The target is a type II toxin-antitoxin system PemK/MazF family toxin from Aerococcaceae.

Target sequence: MVKQFDIAVIDLDPARGHEKGKTRPVLIVNNEMMTESAGFVWAMPITERPAKYPMDLKLKTEKNAVQGIIDTVQIRCLDYDNRNGRVVDHLVEDLHQDVLDTIMAHIDPEFPQKYTTVHQIMG

Starting antibody Fv, with VH and VL each numbered sequentially: VH: QVQLVQSGAEVKKPGASVKVSCKASGYTFTDHDIHWVRQAPGQGLEWMGWIWPGSGITNYAQKVQGRVTMTADTSTSTAYMDLRSLRSDDTAVYYCARDTWSRALDVWGQGTTVTVSS VL: DIVMTQTPLSLSVTPGQPASISCKSSQSLLDFFGITSLYWYLQKPGQPPQLLIYEASNRASGVPDRFSGSGSGTDFTLKISRVEAEDVGIYYCMQYLQSPATFGQGTKVEIK

Predicted structure:
Amino acid sequence: MVKQFDIAVIDLDPARGHEKGKTRPVLIVNNEMMTESAGFVWAMPITERPAKYPMDLKLKTEKNAVQGIIDTVQIRCLDYDNRNGRVVDHLVEDLHQDVLDTIMAHIDPEFPQKYTTVHQIMG
Amino acid sequence: QVQLVQSGAEVKKPGASVKVSCKASGYTFTDHDIHWVRQAPGQGLEWMGWIWPGSGITNYAQKVQGRVTMTADTSTSTAYMDLRSLRSDDTAVYYCARDTWSRALDVWGQGTTVTVSS
Amino acid sequence: DIVMTQTPLSLSVTPGQPASISCKSSQSLLDFFGITSLYWYLQKPGQPPQLLIYEASNRASGVPDRFSGSGSGTDFTLKISRVEAEDVGIYYCMQYLQSPATFGQGTKVEIK
């Protein structure tokens, strides 16, 4: 069973025929109780590009097997078991709270200034 | 200009420690990892690890795990590599290098010679 | 650890002639995005290494176009179309698909 802060490769986007890029790395962000009871995951795509937007998070992983940024705006609810998913890495513990704070910053307009500094968002 | 300037040469005895500094300028210090790479006399390059100064997260090569500590001081834009329990086979030139998002080491310091002799 | 093997270890070249250096990895260097994590560095005498090629085939800023990188999977080549005196030094390939980053043994290029 996939766990919170696992990095998995899954079939995220529809693909046309036999083209490449059909599977993509994602960060699992929900707790295990949700997956056990509902059979779904909340996943943030990982994109191989420099950080561009204020809410992009630089990715560091335990095996250093995946690089890029965590695209926190593009969170998706996915049926993990039906997407050929496999776990390939795990988010370093040092970044767990930053991910959780970023989720809260997207939801709660009153969330602390650390993640909602206006100049970073507009830049 | 992006620049990495390292501390001067060191001579140490076996069992001692050495701390090499790497002062960065010309870019946002917290945005890039600093890697440490060493080169024993007449030998090739050996990767030791990196630090991300923005968070203090580190990754060490297994060969030096337990003997190395990499730190960064963001107020002075300086990275440090502390190598303990020195052995004669730690004699090398030690380089710091900045990475890019593509994991290339695009800017290197001038190197710091560390000599370990009894 | 991914083992990087360079050939030849030493190369003596007449000025103006081409040179070719091979680098082989013990496993594929292709990442999940289709990017090849292979890099070439030149260490000129008395200098630190300098980046020449990133992601197998892209020249770093300021690198002359007589340098080209190619290859995929496990087999990579650095070519110098016409060797100049300033090209003397030791050439290293590096992988950083995964930690630890590892280098080839180096190829010393000299002018005859």

Nothing here is measured in a lab: the structures and binding effects are all computational predictions.

## Step 1: VL I35K

VL I35, in CDR-L1, rests against the target's E48. If the I35K variant were built, would it outbind the starting design? Most likely yes, according to the prediction, and it becomes the working design.

The lysine still lies against E48 and adds a salt bridge to it. A positive charge probably suits this spot better than a plain hydrocarbon, especially since the binder's own acidic VL D31 also sits near that glutamate.

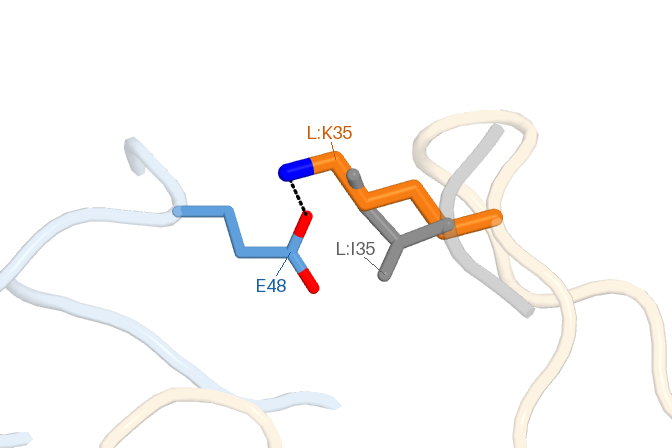
VL I35K beside target E48, with the old side chain in gray, the new one in orange and the target residue in blue. Throughout, dashed lines are the polar contacts of just the one model drawn; a bond that most other predictions lack is treated as absent in the text.

## Step 2: VH S102T with VL G34D and S99G

VH S102 in CDR-H3 grazes target Q67, VL G34 in CDR-L1 has no consistent partner, and VL S99 in CDR-L3 sits against target N64 and hydrogen-bonds to it. Should we expect the triple mutant to keep, gain or lose binding? It is predicted to gain, so all three mutations carry forward.

The contacts don't explain why. VH T102 still only grazes Q67, VL D34 has no steady partner, and VL G99 just brushes target K63 and N64. Meanwhile VL K35 loses its salt bridge, and VL F32 loses a contact with target A65. No single mutation can take the credit.

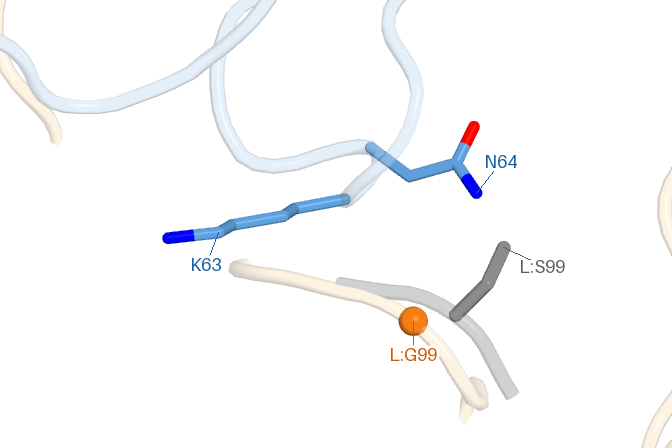
VL S99G with target K63 and N64.

## Step 3: VL Y96K

VL Y96, in CDR-L3, makes only glancing contact with target N64. How does binding shift, if at all, with a lysine here? The prediction shifts downward, and the working design keeps its tyrosine.

The lysine hydrogen-bonds to target Q67, including through the backbone, so the new contacts alone would suggest a gain. Perhaps the ring helps support the surrounding loops, or the bonds don't repay the cost of taking a charge out of water.

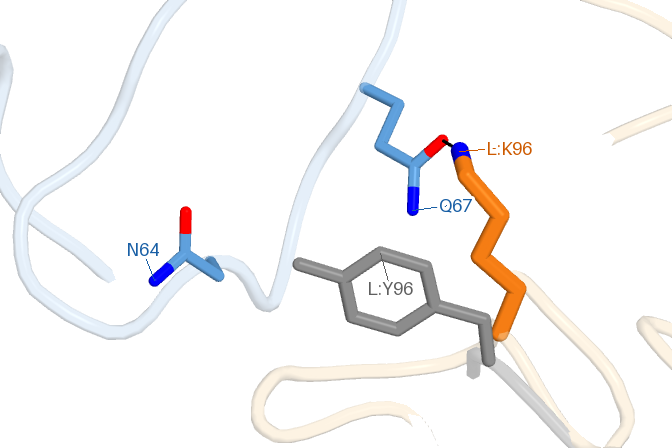
VL Y96K with target N64 and Q67.

## Step 4: VH H32D, W52A and W101Y

VH H32 in CDR-H1 brushes target K58, VH W52 in CDR-H2 lies against target K58 and K60, and VH W101 in CDR-H3 covers target E48, R49 and P50. Do these three mutations make the binder stickier? No, it is modelled as less sticky, and none is kept.

VH D32 stays at the fringe of K58. VH A52 retains only a faint contact with K60, and VH Y101 holds R49 and P50 but gives up E48. Lost tryptophan surface is a plausible cause, though the effects can't be separated.

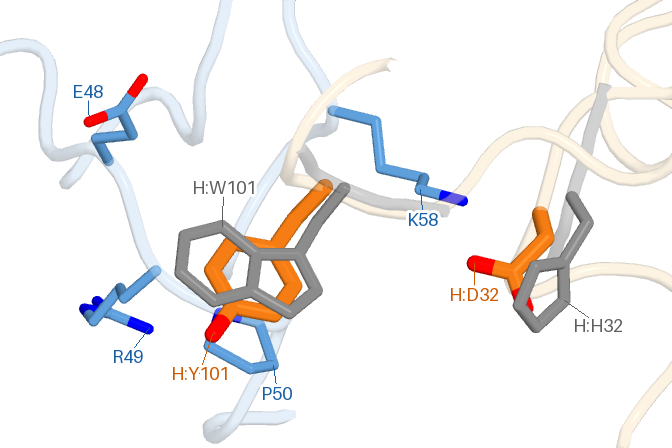
VH W101Y and H32D with target E48, R49, P50 and K58.

## Step 5: VH W52Y and N59R with VL Y96V

In CDR-H2, VH W52 leans on target K58 and K60, while VH N59 hydrogen-bonds to target N64, which VL Y96 also skims. Would this set hurt the binder's grip? Yes, it is predicted to weaken binding, so the working design stands.

VH Y52 keeps both lysines, but VH R59 trades the hydrogen bond for passing contact with target T61, E62 and V92. VL V96 has no steady partner. The lost bond or the smaller side chains at VH 52 and VL 96 may outweigh gains elsewhere, which include a salt bridge from VH D99 to target K58.

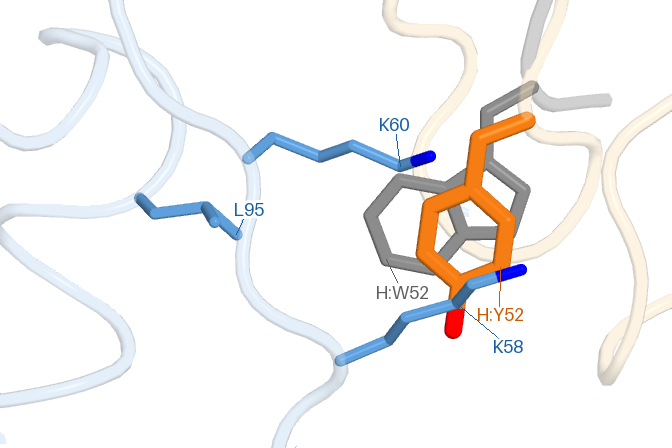
VH W52Y with target K58, K60 and L95.

## Step 6: VL F32M

VL F32, in CDR-L1, sits on a hydrophobic patch made of target V9, P25, V66 and V88. Does F32M leave affinity intact? No, computed affinity drops, and the phenylalanine stays.

Methionine reaches the valines but misses P25. Being hydrophobic is apparently not enough here: a broad, rigid ring probably fills the patch better than a flexible chain.

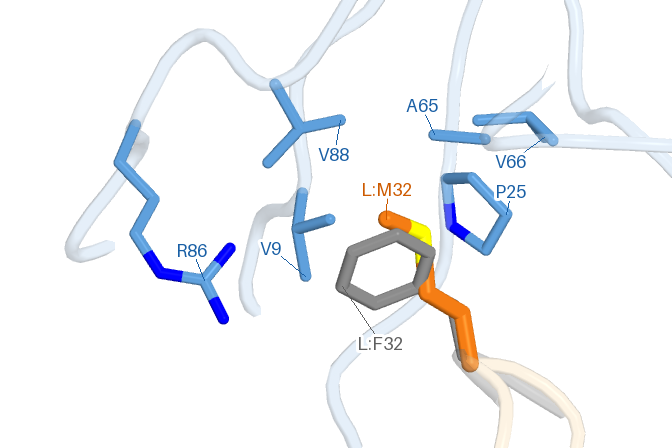
VL F32M with target residues including V9, P25, V66 and V88.

## Step 7: VH R103D

VH R103, in CDR-H3, hydrogen-bonds to the backbone of target N64 and to target Q67, which it also lies along. Would an R103D variant beat the working design? Probably not: its predicted binding falls far short, and it is set aside.

The variant can't be placed reliably on the target, so there are no new contacts to read. Aspartate is much shorter than arginine, carries the opposite charge and can't donate the same hydrogen bonds, which likely accounts for the loss.

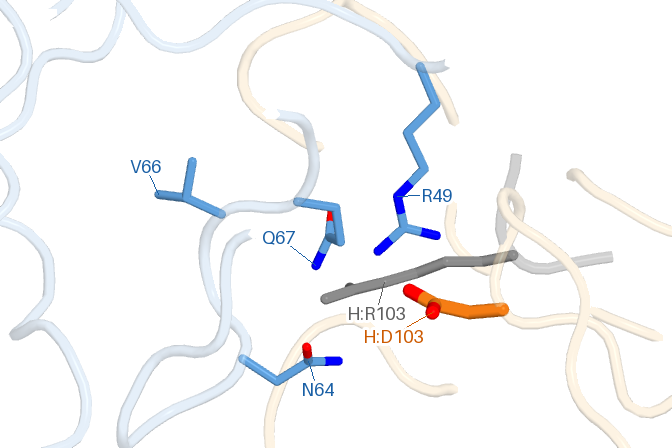
VH R103D with target R49, N64, V66 and Q67.

## Step 8: VL Q98S

VL Q98, in CDR-L3, rests on target A65. Is Q98S expected to keep, gain or lose binding? It is expected to keep about the same binding, and with no advantage it isn't carried forward.

Serine touches A65 too, which suggests that this contact doesn't need glutamine's length or its amide.

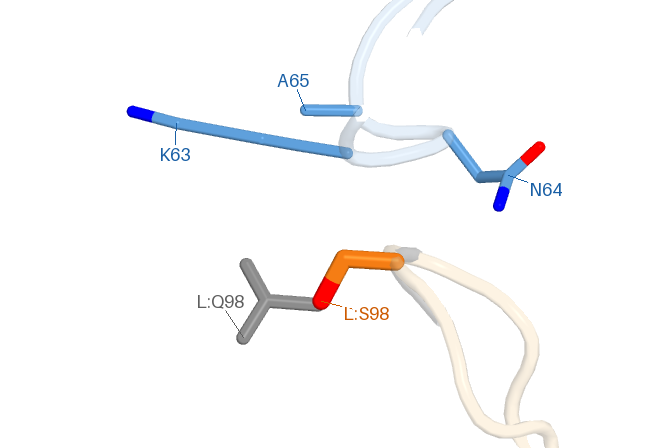
VL Q98S with target K63, N64 and A65.

## Step 9: VL L97V

One position back in CDR-L3, VL L97 lightly touches target N64 and A65. Which way does binding move with a valine, if it moves at all? The prediction moves upward, and L97V joins the working design.

Valine's own contacts are just as light, but other residues adjust. VL G99 gains a backbone-to-backbone hydrogen bond with target K63, VH R103 settles against target N64, and VL F32 exchanges target P25 for A65. The benefit seems indirect, perhaps because the smaller, beta-branched residue favors a better-fitting loop shape.

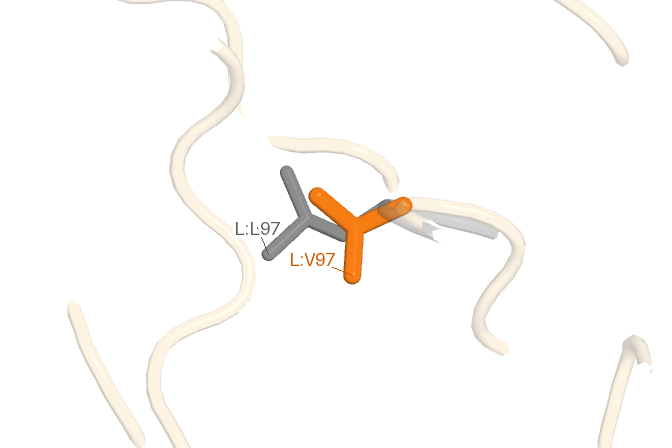
VL L97V, with no target residue near enough to draw.

## Step 10: VH D31F, H32Y and W52F

VH D31 in CDR-H1 makes a backbone hydrogen bond to target K58. VH H32 grazes the same lysine, and VH W52 lies across it and target K60. Is the binder stickier with these aromatic replacements? No, it is predicted to be far less sticky, and the working design is unchanged.

VH F31 touches target M122 instead of bonding to K58, VH Y32 has no consistent contact, and VH F52 still meets both lysines. A salt bridge that the working design now makes between VL D34 and target K22 also disappears. Removing an acid and shrinking a ring beside the lysines could both contribute.

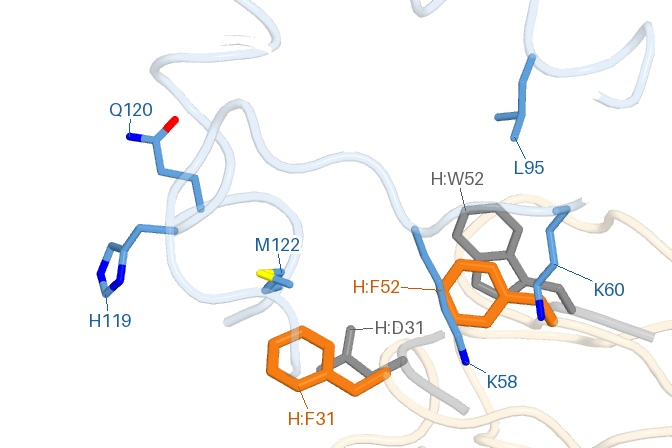
VH W52F and D31F with target residues including K58, K60 and M122.

## Step 11: VH H32E and I57M with VL F32V

VH H32 sits at the edge of target K58, VH I57 in CDR-H2 rests on the target's helical D94 and L95, and VL F32 covers target V9, A65, V66 and V88. Would these mutations loosen the grip? Yes, modelled binding weakens, so none is kept.

VH E32 still only skims K58, while VH M57 keeps the helix contacts and adds target K60. VL V32 picks up target P25 but loses A65 and V88, and the VL D34 salt bridge goes again. Losing the ring is a reasonable suspect given step 6, although this variant doesn't isolate it.

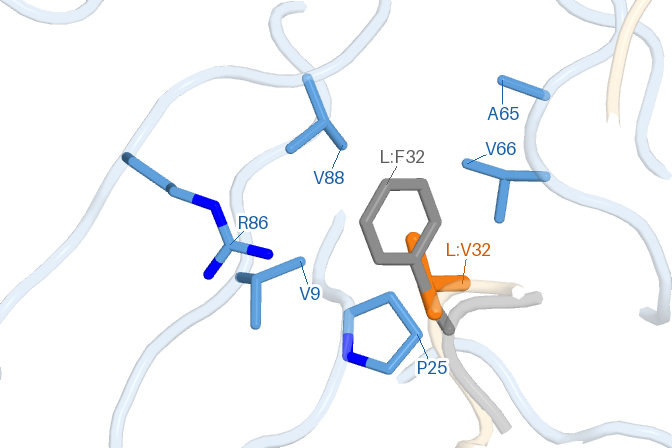
VL F32V with target residues including V9, P25, A65, V66 and V88.

## Step 12: VH I57G with VL F32D and Y96F

VH I57 contacts target D94 and L95, VL F32 occupies the hydrophobic patch, and VL Y96 now sits against target N64. Does affinity survive these three changes intact? No, predicted affinity drops sharply, and the working design stays.

No trustworthy bound arrangement emerges. Putting a carboxylate among the target's valines is probably costly, and glycine removes the side chain that met the helix. The part played by Y96F is unknown.

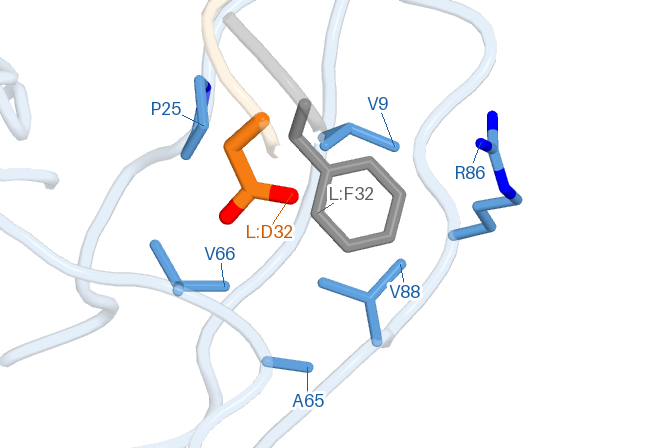
VL F32D laid onto the working design's pose, near target V9, A65, V66 and V88.

## Step 13: VH D33S and W50Y with VL G99N

VH D33 in CDR-H1 forms salt bridges with target K58 and K60, VH W50 in CDR-H2 presses on K60, and VL G99 bonds backbone to backbone with target K63. If built, would this variant outdo the working design? Probably not: it is predicted to bind far worse, and it is dropped.

This complex is also too uncertain to read for contacts. Serine can't replace the charge that paired with the lysines, which makes it a likely contributor. The smaller ring and the loss of glycine's backbone freedom may matter too.

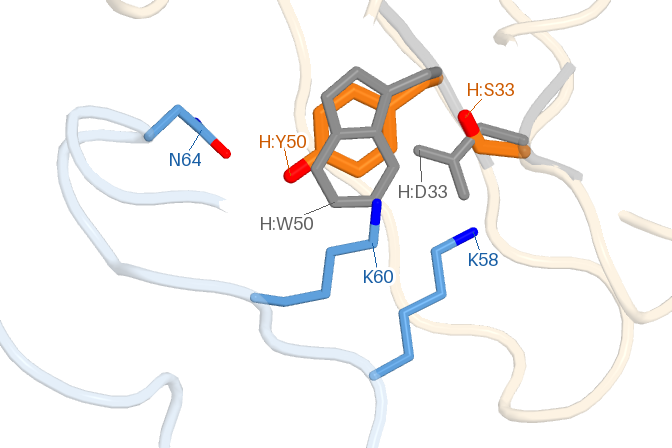
VH W50Y and D33S laid onto the working design's pose, with target K58, K60 and N64.

## Step 14: VL F33K

VL F33, in CDR-L1, nestles against target P25, I46, T47 and E48. Is a lysine here likely to keep, gain or lose binding? It is predicted to lose a great deal, so the phenylalanine remains.

The variant has no dependable docked position. Lysine helps near E48 in step 1, but this position also faces the target's nonpolar P25 and I46. Any attraction to the glutamate probably can't make up for the missing ring.

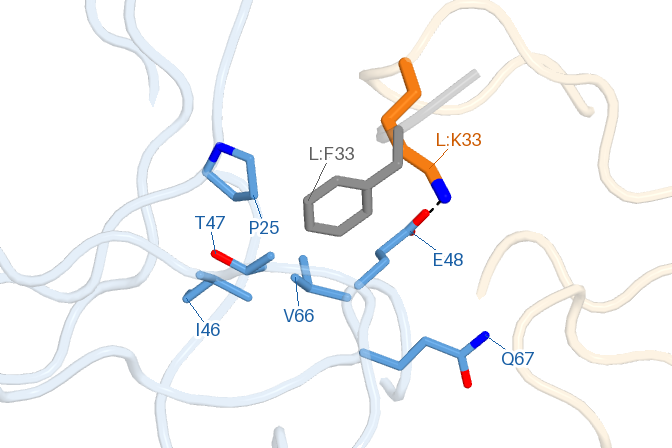
VL F33K with target residues including P25, I46, T47 and E48.

## What this target wants

The best design of the series is the one from step 9, carrying VH S102T and VL G34D, I35K, L97V and S99G. It is predicted to bind far better than the start, and its interface is modelled with confidence.

Its sequence: VH: QVQLVQSGAEVKKPGASVKVSCKASGYTFTDHDIHWVRQAPGQGLEWMGWIWPGSGITNYAQKVQGRVTMTADTSTSTAYMDLRSLRSDDTAVYYCARDTWTRALDVWGQGTTVTVSS VL: DIVMTQTPLSLSVTPGQPASISCKSSQSLLDFFDKTSLYWYLQKPGQPPQLLIYEASNRASGVPDRFSGSGSGTDFTLKISRVEAEDVGIYYCMQYVQGPATFGQGTKVEIK

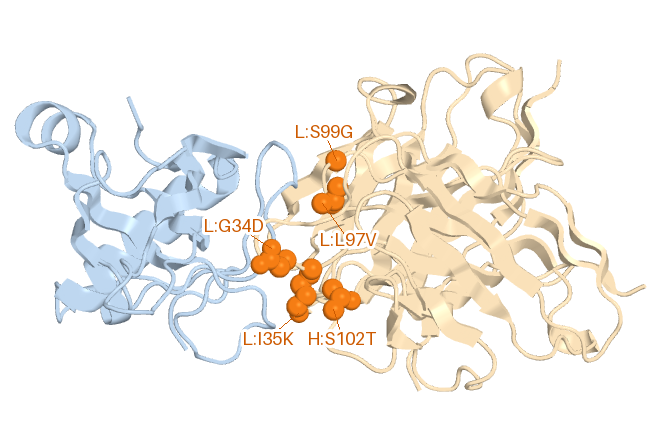
The whole final complex, with the target in pale blue, the binder in pale orange and the side chains that differ from the start as orange spheres.

The predictions favor phenylalanines at VL 32 and 33 for the target's hydrophobic surface, and an arginine at VH 103 to hydrogen-bond with target N64 and Q67. Single mutations support each of these, as well as tyrosine over lysine at VL 96.

Around target K58 and K60, they favor acids at VH 31 and 33 beside tryptophans at VH 50 and 52. VH I57 on the target helix, VH N59 at target N64 and VH W101 over target E48 to P50 extend the interface. These preferences are less certain because they come from combined mutations.

The predicted gains come at the margins: lysine at VL 35, valine at VL 97, and VH T102, VL D34 and VL G99 as a group. The VL K35 salt bridge is absent from the final model, while VL D34 pairs with target K22. VL 98 accepts either glutamine or serine.

The predictions argue against charging or shrinking the CDR-L1 rings, reversing the charge at VH 103, and stripping acids or large aromatics from around target K58 and K60.